# A helical minibinder on a charged protein surface

The target is a protein phosphatase 1 regulatory subunit 27-like protein from Enteropneusta, possibly a single domain of it.

Target sequence: MGKQKEYRSNPNKRRRVRVVPEWKEKGLPPPDEYYDVTNKKQDYGDVDQEKALELINAVRESDMLGVRRLVRAGARINCPMDGGWTALHHAAVGGQLDIVRYLVIRGADKTMMTNDAKLAVDLVNDNYTEITELLR

Starting binder, 74 residues: PSERERKKMAQTILLLAQEAAIAEVRGDKDAYARYLREFERERDRLLPKLSPEMREEVLELVQEIYREQREAAQ

A model of the two together, with the target as the first chain:
């Protein structure tokens, strides 16, 4: 018997504006250890960002089938979106144990921080000890 | 059934497969037997209600789930 929990929306919608780095504006290669406020962001193209948004929406809706379909279709699990949030952050705040397990197995990066410096584990309700253990 | 309902049926099958695979990897023989029996019952009940394409997809994902859990346990 599958149980579904109501997903909570992300509170920080206004953090979409990004300053283009000078190296990218000038067409230079990224620095060897490039970081921005979205942490470990690589050059994610428009298709990668579109698939990442679909992945995050599927996570928010507790749609495990949609999550698996998108990852099988090449969605980049670690692509950070609004506020520096990855799919793993959204699954953690939503308390979605089965989705957290899947994302971790597929290589979700537990060390990525939101723009507010939150790890996915920092977002987990204290009652979800198994999710906390998965994300340490 | 609606597409939303079919997705929920598929998700039930996948959830039970995942719980069975986790129990197997942990060596919890009692939980494995319970989840496997429940998985088989719900698979047999729900799979005929899915579209042919979704049935094939679900069966492939069940195999993927077992492989994933075994590999993660190594």
């Amino acid at each position: 018997m599958g149980k579904q929990k109501e997903y909570r929306s992300n509170p920080n919608k206004r953090r979409r504006v990004r300053v283009v780095p000078e190296w990218k504006e000038k067409g230079l290669p990224p620095p060897d250890e490039y970081y921005d406020v979205t942490n470990k962001k690589q050059d994610y193209g428009d298709v990668d960002q579109e698939k990442a948004l679909e992945l995050i929406n599927a996570v928010r809706e507790s749609d495990m089938l949609g999550v698996r379909r998108l990852v099988r279709a090449g969605a980049r699990i670690n692509c950070p979106m609004d506020g520096g949030w990855t799919a793993l952050h959204h699954a953690a705040v939503g308390g979605q144990l089965d989705i957290v397990r899947y994302l971790v197995i597929r290589g979700a990066d537990k060390t990525m921080m939101t723009n507010d410096a939150k790890l996915a584990v920092d977002l987990v309700n204290d009652n979800y000890t198994e999710i906390t253990e998965l994300l340490r | 059934p609606s597409e939303r309902e079919r997705k929920k049926m598929a998700q039930t099958i996948l959830l039970l497969a995942q719980e069975a695979a986790i129990a197997e990897v942990r060596g919890d023989k009692d939980a494995y037997a319970r989840y496997l029996r429940e998985f088989e019952r719900e698979r047999d009940r729900l799979l005929p209600k899915l579209s042919p394409e979704m049935r094939e997809e679900v069966l492939e994902l069940v195999q993927e789930i077992y492989r994933e859990q075994r590999e993660a346990a190594q």

The binder lays its first and third helices against a largely helical site. The first helix meets the target's Asp63, Arg101 and Glu130. The third runs glutamates past the target's Arg68, Arg69, Arg72 and Arg106, and rests on its Leu65, Tyr102 and Ile105.

All structures and effects described here are a model's predictions, plausible but untested by experiment. Each variant carries one swap in the binder and is compared with the parent sequence, the best design up to that point.

## 1. Thr12 to Gln

Thr12, in the binder's first helix, has no steady contact with the target. Swapping it for Gln is predicted to be tolerated, with no real change, and the parent sequence stays. Gln finds no lasting partner either, which probably explains the indifference.

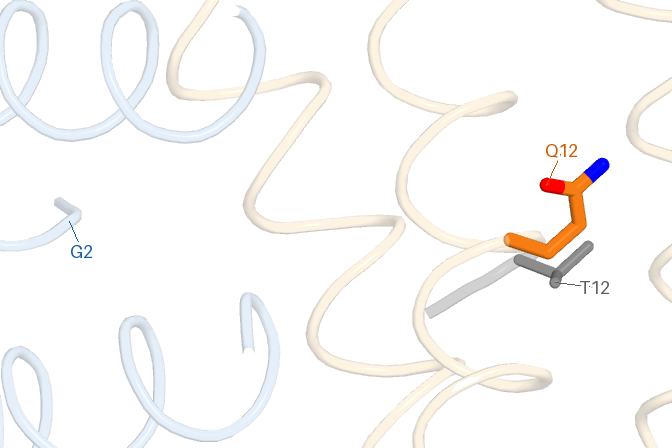
Thr12 to Gln near the target's Gly2, with the old side chain in gray, the new in orange and the target in blue. Each close-up shows one of several predicted models, with close polar atoms joined by dashes; the text goes by what most predictions agree on, which may be fewer bonds.

## 2. Lys7 to Ile

The binder's Lys7, early in the first helix, forms a salt bridge with the target's Asp63 but lies near the similarly charged Arg69. Ile brings a large predicted loss, and the model cannot place the variant reliably. The bridge seems to be worth more than any relief from repulsion.

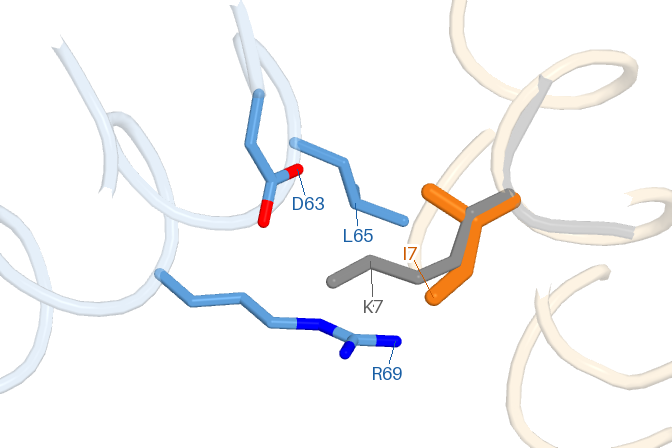
Lys7 to Ile, overlaid on the parent's pose, with the target's Asp63, Leu65 and Arg69.

## 3. Glu57 to Gln

In the binder's third helix, Glu57 lies against the target's Arg69 and pairs with its charge. The Gln variant is predicted to bind far more weakly, with no dependable arrangement on the target. Since Gln has nearly the shape of Glu, the missing charge is the likely cause.

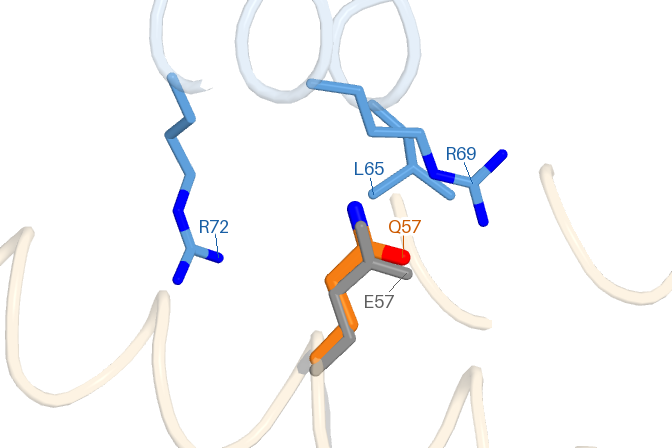
Glu57 to Gln, overlaid on the parent's pose, with the target's Leu65, Arg69 and Arg72.

## 4. Glu64 to Met

Two turns along, the binder's Glu64 makes a salt bridge with the target's Arg68. Met is predicted to be severely damaging and leaves the binder's position uncertain. A flexible nonpolar chain can lie along an arginine, but apparently cannot make up for the lost ion pair.

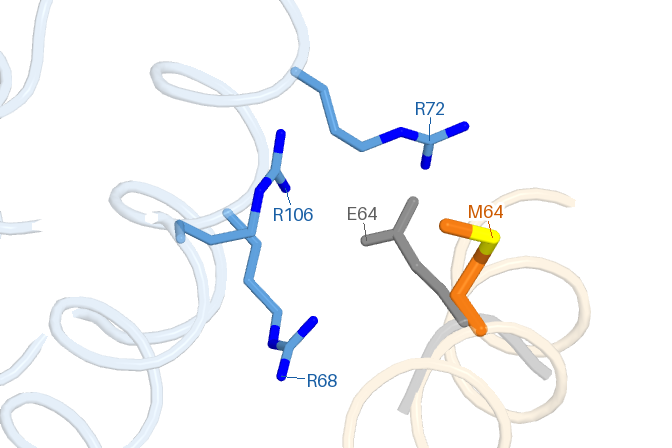
Glu64 to Met, overlaid on the parent's pose, with the target's Arg68, Arg72 and Arg106.

## 5. Glu68 to Ala

The binder's Glu68, late in the third helix, bridges to the target's Arg68 and Arg106 while touching Tyr102 and Ile105. The swap to Ala gives a large predicted loss, and no trustworthy complex emerges. Ala removes both charge and reach, so either could be responsible.

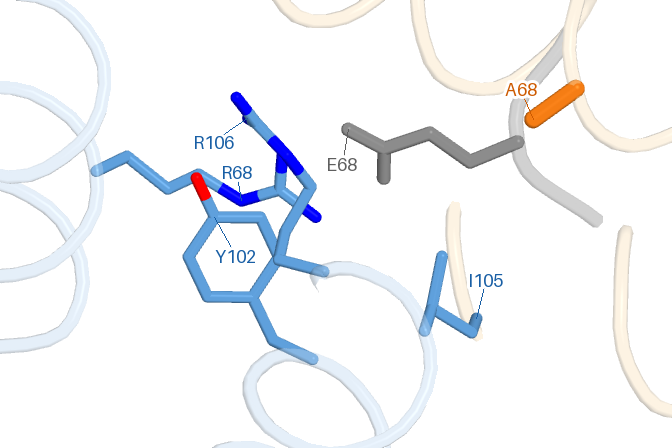
Glu68 to Ala, overlaid on the parent's pose, with the target's Arg68, Tyr102, Ile105 and Arg106.

## 6. Glu68 to Trp

Trp now replaces the same glutamate, between the target's arginines and its Tyr102 and Ile105. Predicted binding is far weaker, again without a settled placement. An aromatic ring can stack on arginine, but here it probably fits poorly or fails to compensate for the charge.

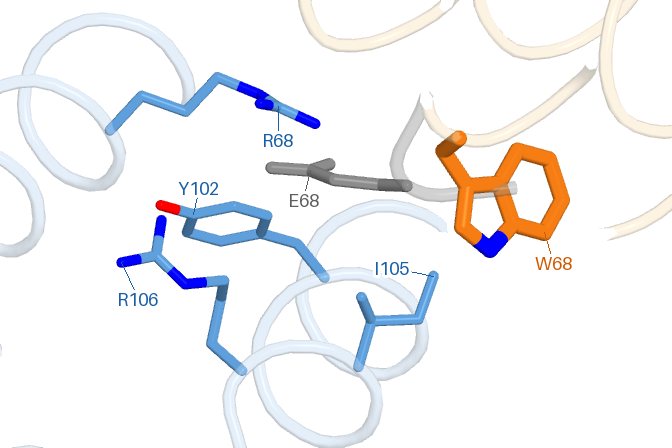
Glu68 to Trp, overlaid on the parent's pose, with the target's Arg68, Tyr102, Ile105 and Arg106.

## 7. Leu61 to Met

Leu61, midway along the binder's third helix, rests against the target's Arg68 and Arg72. Met is predicted to be advantageous, and this variant becomes the parent sequence. The new side chain keeps both contacts and also reaches the target's Leu65. Its longer, unbranched shape probably extends the nonpolar packing without crowding the arginines.

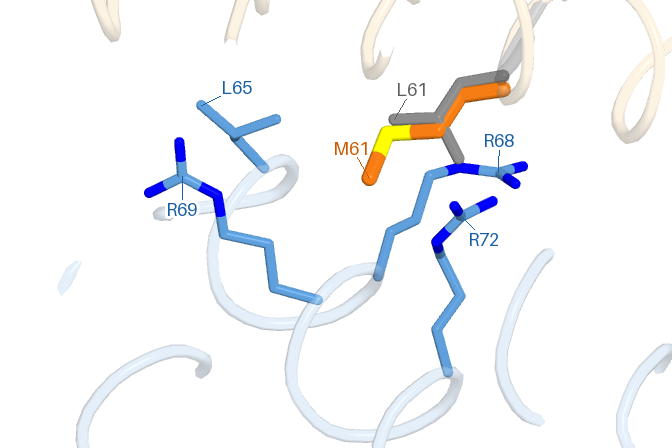
Leu61 to Met, with the target's Leu65, Arg68, Arg69 and Arg72.

## 8. Glu57 to Gln, with Met61 present

The swap of the binder's Glu57, still paired with the target's Arg69, is repeated in the new parent. It produces a large predicted loss, with no reliable docking. The packing added by Met61 does not appear to make this charge dispensable.

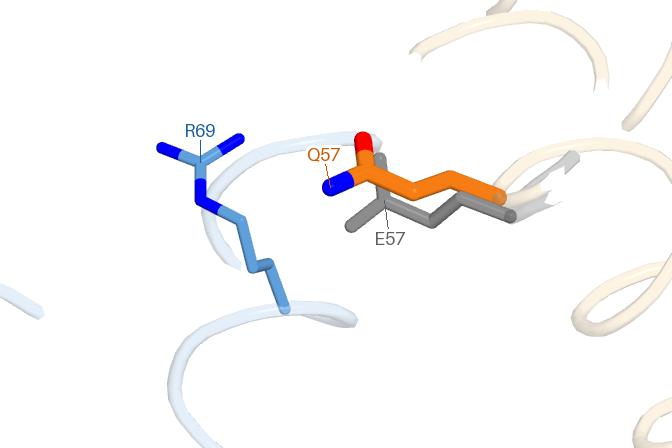
Glu57 to Gln, with the target's Arg69.

## 9. Ile65 to Tyr

The binder's Ile65, one turn beyond Met61, leans on the target's Arg68. With Tyr, the binder is predicted to bind much more weakly, and its orientation is in doubt. The ring may be too bulky for this space, or may disturb the binder's own helical packing.

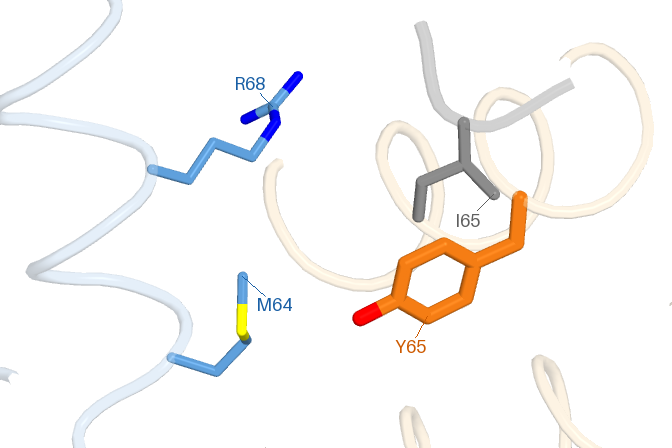
Ile65 to Tyr, with the target's Met64 and Arg68.

## 10. Gln11 to Ile

Gln11, in the binder's first helix, touches the target's Asp63 and hydrogen-bonds to the backbone of Met64. Ile is predicted to be highly damaging, and the model settles on no convincing complex. A short, branched hydrocarbon probably suits this polar spot badly, since it cannot donate a hydrogen bond.

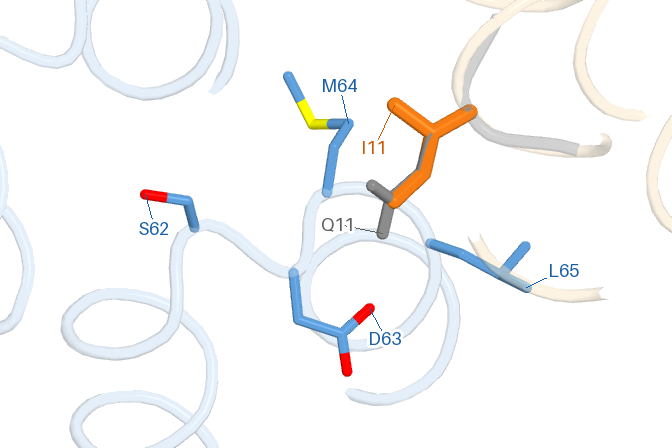
Gln11 to Ile, overlaid on the parent's pose, with the target's Ser62, Asp63, Met64 and Leu65.

## 11. Glu64 to Tyr

In the current parent, the binder's Glu64 pairs with both Arg68 and Arg72 of the target. A large predicted loss follows the swap to Tyr, with no secure placement. Met and Tyr differ in shape but both lack negative charge, which suggests that this is what the position needs.

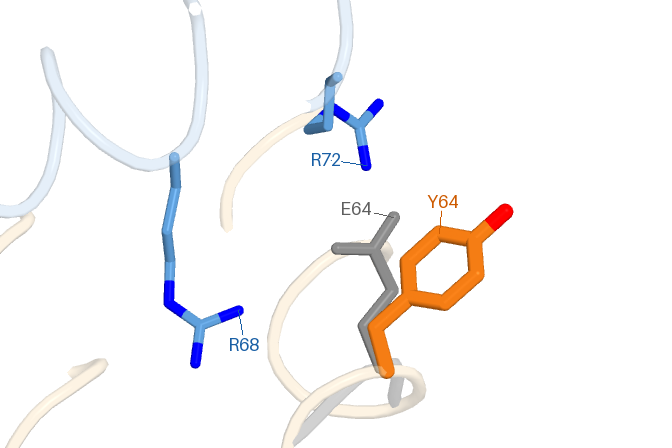
Glu64 to Tyr, overlaid on the parent's pose, with the target's Arg68 and Arg72.

## 12. Ile22 to Val

Ile22, late in the binder's first helix, sits against the target's Arg101. The Val variant is predicted to bind more tightly and takes over as the parent sequence.

Val keeps that contact, and others appear along the helix: the binder's Leu14 meets the target's Leu65, Leu15 meets Asp98, and Gln18 hydrogen-bonds to the Asp98 backbone. Trimming one carbon may let the whole helix settle closer.

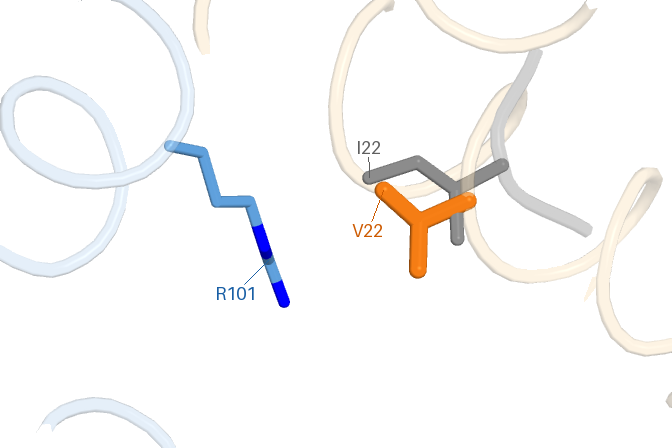
Ile22 to Val, with the target's Arg101.

## 13. Glu68 to Tyr

The binder's Glu68 now bridges to the target's Arg68 and still touches Tyr102 and Ile105. Tyr is predicted to be very damaging, leaving the binding geometry unresolved. Its hydroxyl can form hydrogen bonds, but is probably a poor substitute for a carboxylate.

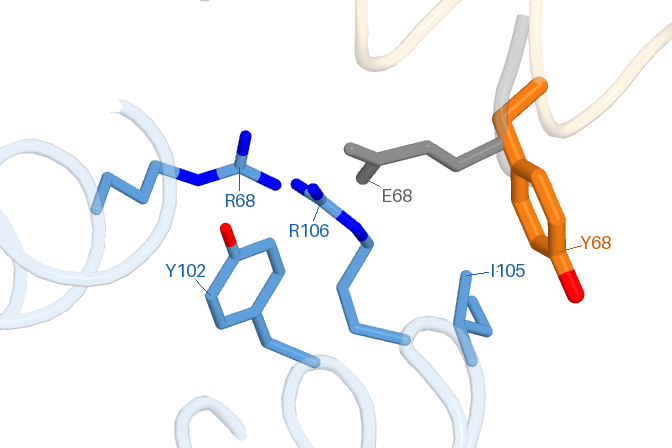
Glu68 to Tyr, overlaid on the parent's pose, with the target's Arg68, Tyr102, Ile105 and Arg106.

## 14. Glu68 to Leu

Leu, closer to glutamate in size, takes the same place beside the target's Arg68, Tyr102 and Ile105. The result is a large predicted loss.

Leu touches only the target's Ile105. The binder's Glu64 gains a bridge to Arg106, but the first-helix contacts that arrived with Val22 disappear. Small, medium and large uncharged residues all fare badly at this position, pointing to charge as the common requirement.

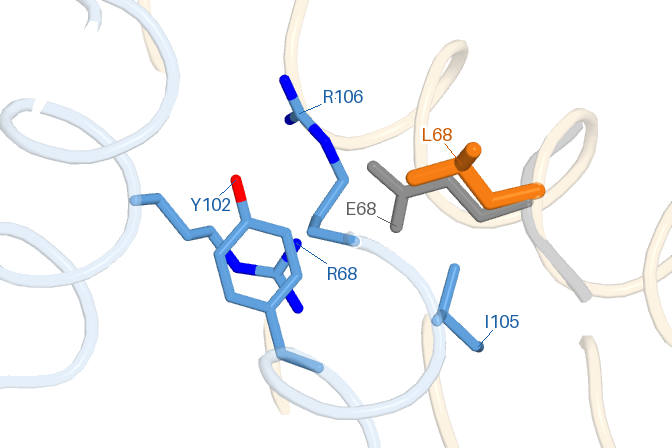
Glu68 to Leu, with the target's Arg68, Tyr102, Ile105 and Arg106.

## 15. Arg26 to Phe

At the end of the first helix, the binder's Arg26 pairs with the target's Glu130 while lying near the positive Arg101. The Phe variant is predicted to bind far more weakly.

Phe makes no lasting contact. Although the binder's Met61 picks up the target's Arg69, Gln11 loses its hydrogen bond to Met64, and Leu15 and Gln18 no longer lie against Asp98. The Glu130 bridge probably helps hold the whole helix in position.

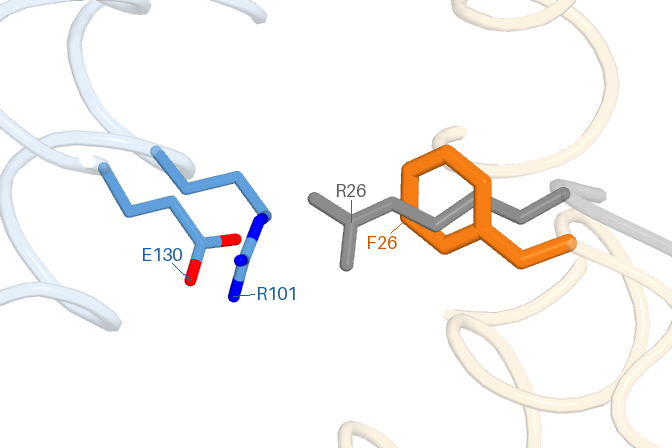
Arg26 to Phe, with the target's Arg101 and Glu130.

## 16. Val22 to Phe

The binder's Val22, resting on the target's Arg101, is enlarged to Phe. This swap carries a large predicted loss. The ring still touches Arg101, but the binder's Gln18 loses its packing and hydrogen bond there, and Arg26 is no longer near that arginine. Bulk seems to displace neighboring contacts, consistent with the preference for Val over Ile.

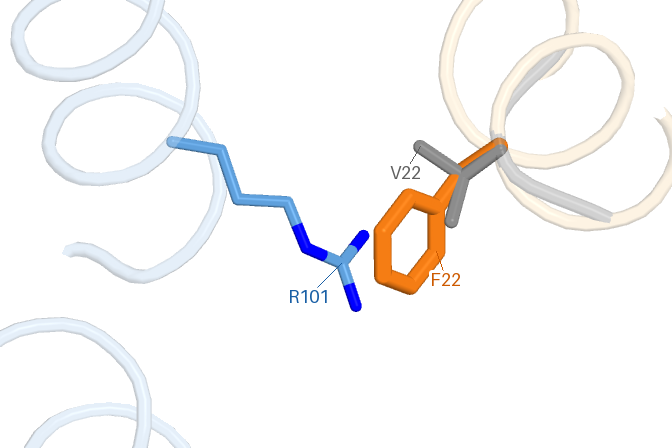
Val22 to Phe, with the parent laid onto the variant's pose and the target's Arg101 drawn.

## 17. Leu15 to Met

Leu15, midway along the binder's first helix, contacts the target's Asp98. Met is predicted to be damaging, though less so than the preceding swap, and is not kept. It only grazes Asp98, and the binder's Gln11 loses its hydrogen bond to the target's Met64. Branched Leu may brace this region better than a flexible chain.

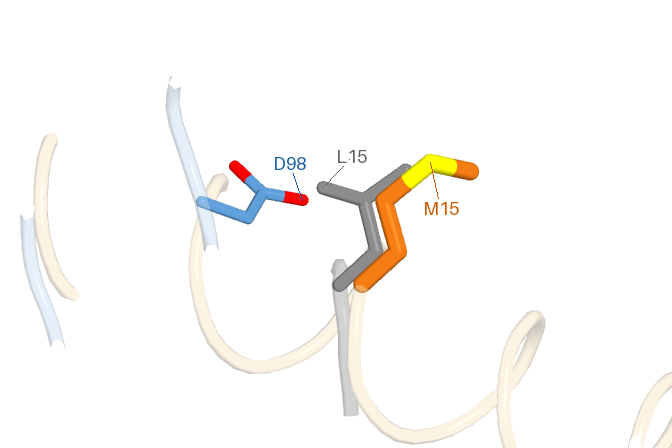
Leu15 to Met, with the target's Asp98.

## 18. Gln11 to Arg

The binder's Gln11 now hydrogen-bonds to the backbone of the target's Ser62 and Met64, and touches Asp63 and Met64. Arg yields a large predicted gain, making this variant the parent sequence.

Arg lies along the target's Ser62 and Met64 and forms a salt bridge with Asp98. The binder's Ala10 meets the target's Leu65 as Leu14 leaves it, and Ile65 parts from Arg68. The new ion pair probably outweighs the lost hydrogen bonds. Together with the Ile result, this suggests that the position needs length and a polar tip, preferably positive.

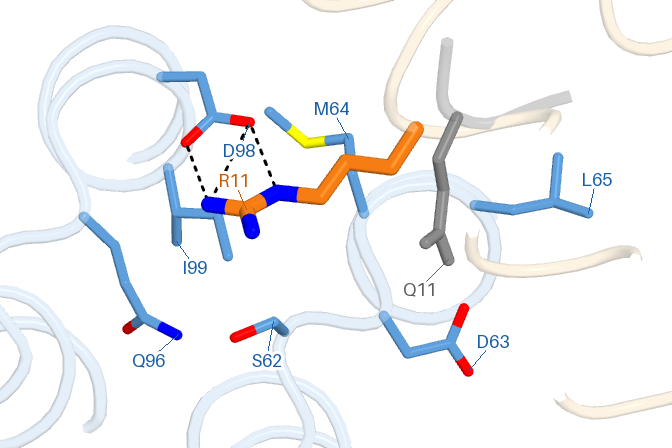
Gln11 to Arg, with target residues including Ser62, Asp63, Met64 and Asp98.

## 19. Glu71 to Asp

Glu71, near the end of the binder's third helix, has no stable partner on the target. Shortening it to Asp is predicted to be neutral, and the parent is retained. Asp also stays clear of the target, so the interface is presumably undisturbed.

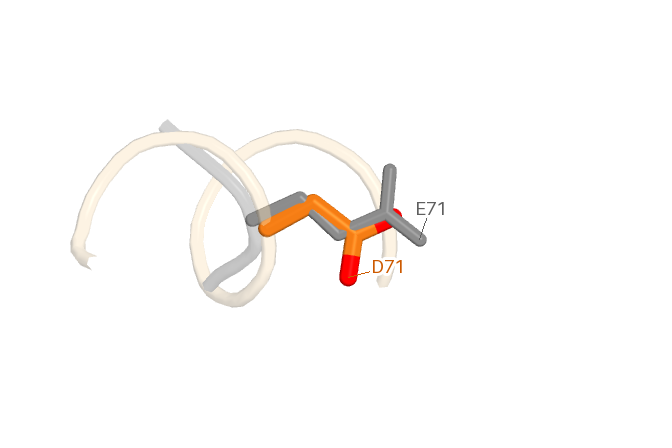
Glu71 to Asp, with no target residue close enough to draw.

## The final design

The best design combines Leu61 to Met, Ile22 to Val and Gln11 to Arg. It is predicted to bind far more tightly than the starting binder, and its interface is modelled with confidence.

Final sequence: PSERERKKMARTILLLAQEAAVAEVRGDKDAYARYLREFERERDRLLPKLSPEMREEVLEMVQEIYREQREAAQ

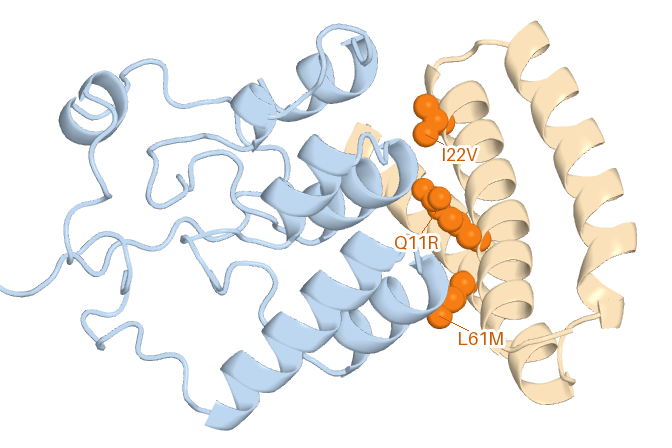
The final complex, with the target in pale blue, the binder in pale orange and the swapped side chains as orange spheres.

## What this target wants

The predictions favor matching charges along both helices. On the binder's third helix, Glu57, Glu64 and Glu68 answer the target's Arg68, Arg69 and Arg72, and every uncharged replacement tried is costly. The binder's Glu60 and Glu19 also pair with arginines, but are not varied. On the first helix, Lys7, Arg11 and Arg26 supply positive charges for the target's Asp63, Asp98 and Glu130.

Between these pairs, the model prefers nonpolar binder residues of well-matched shape: flexible Met61 reaching the target's Leu65, branched Leu15 against Asp98, and small Val22 against Arg101, leaving room for Gln18 to hydrogen-bond. Binder positions 12 and 71 accept the mild swaps tried. The predictions argue against trading salt bridges for hydrophobic surface, putting a short nonpolar residue at binder position 11, or placing aromatic rings at positions 22 and 65.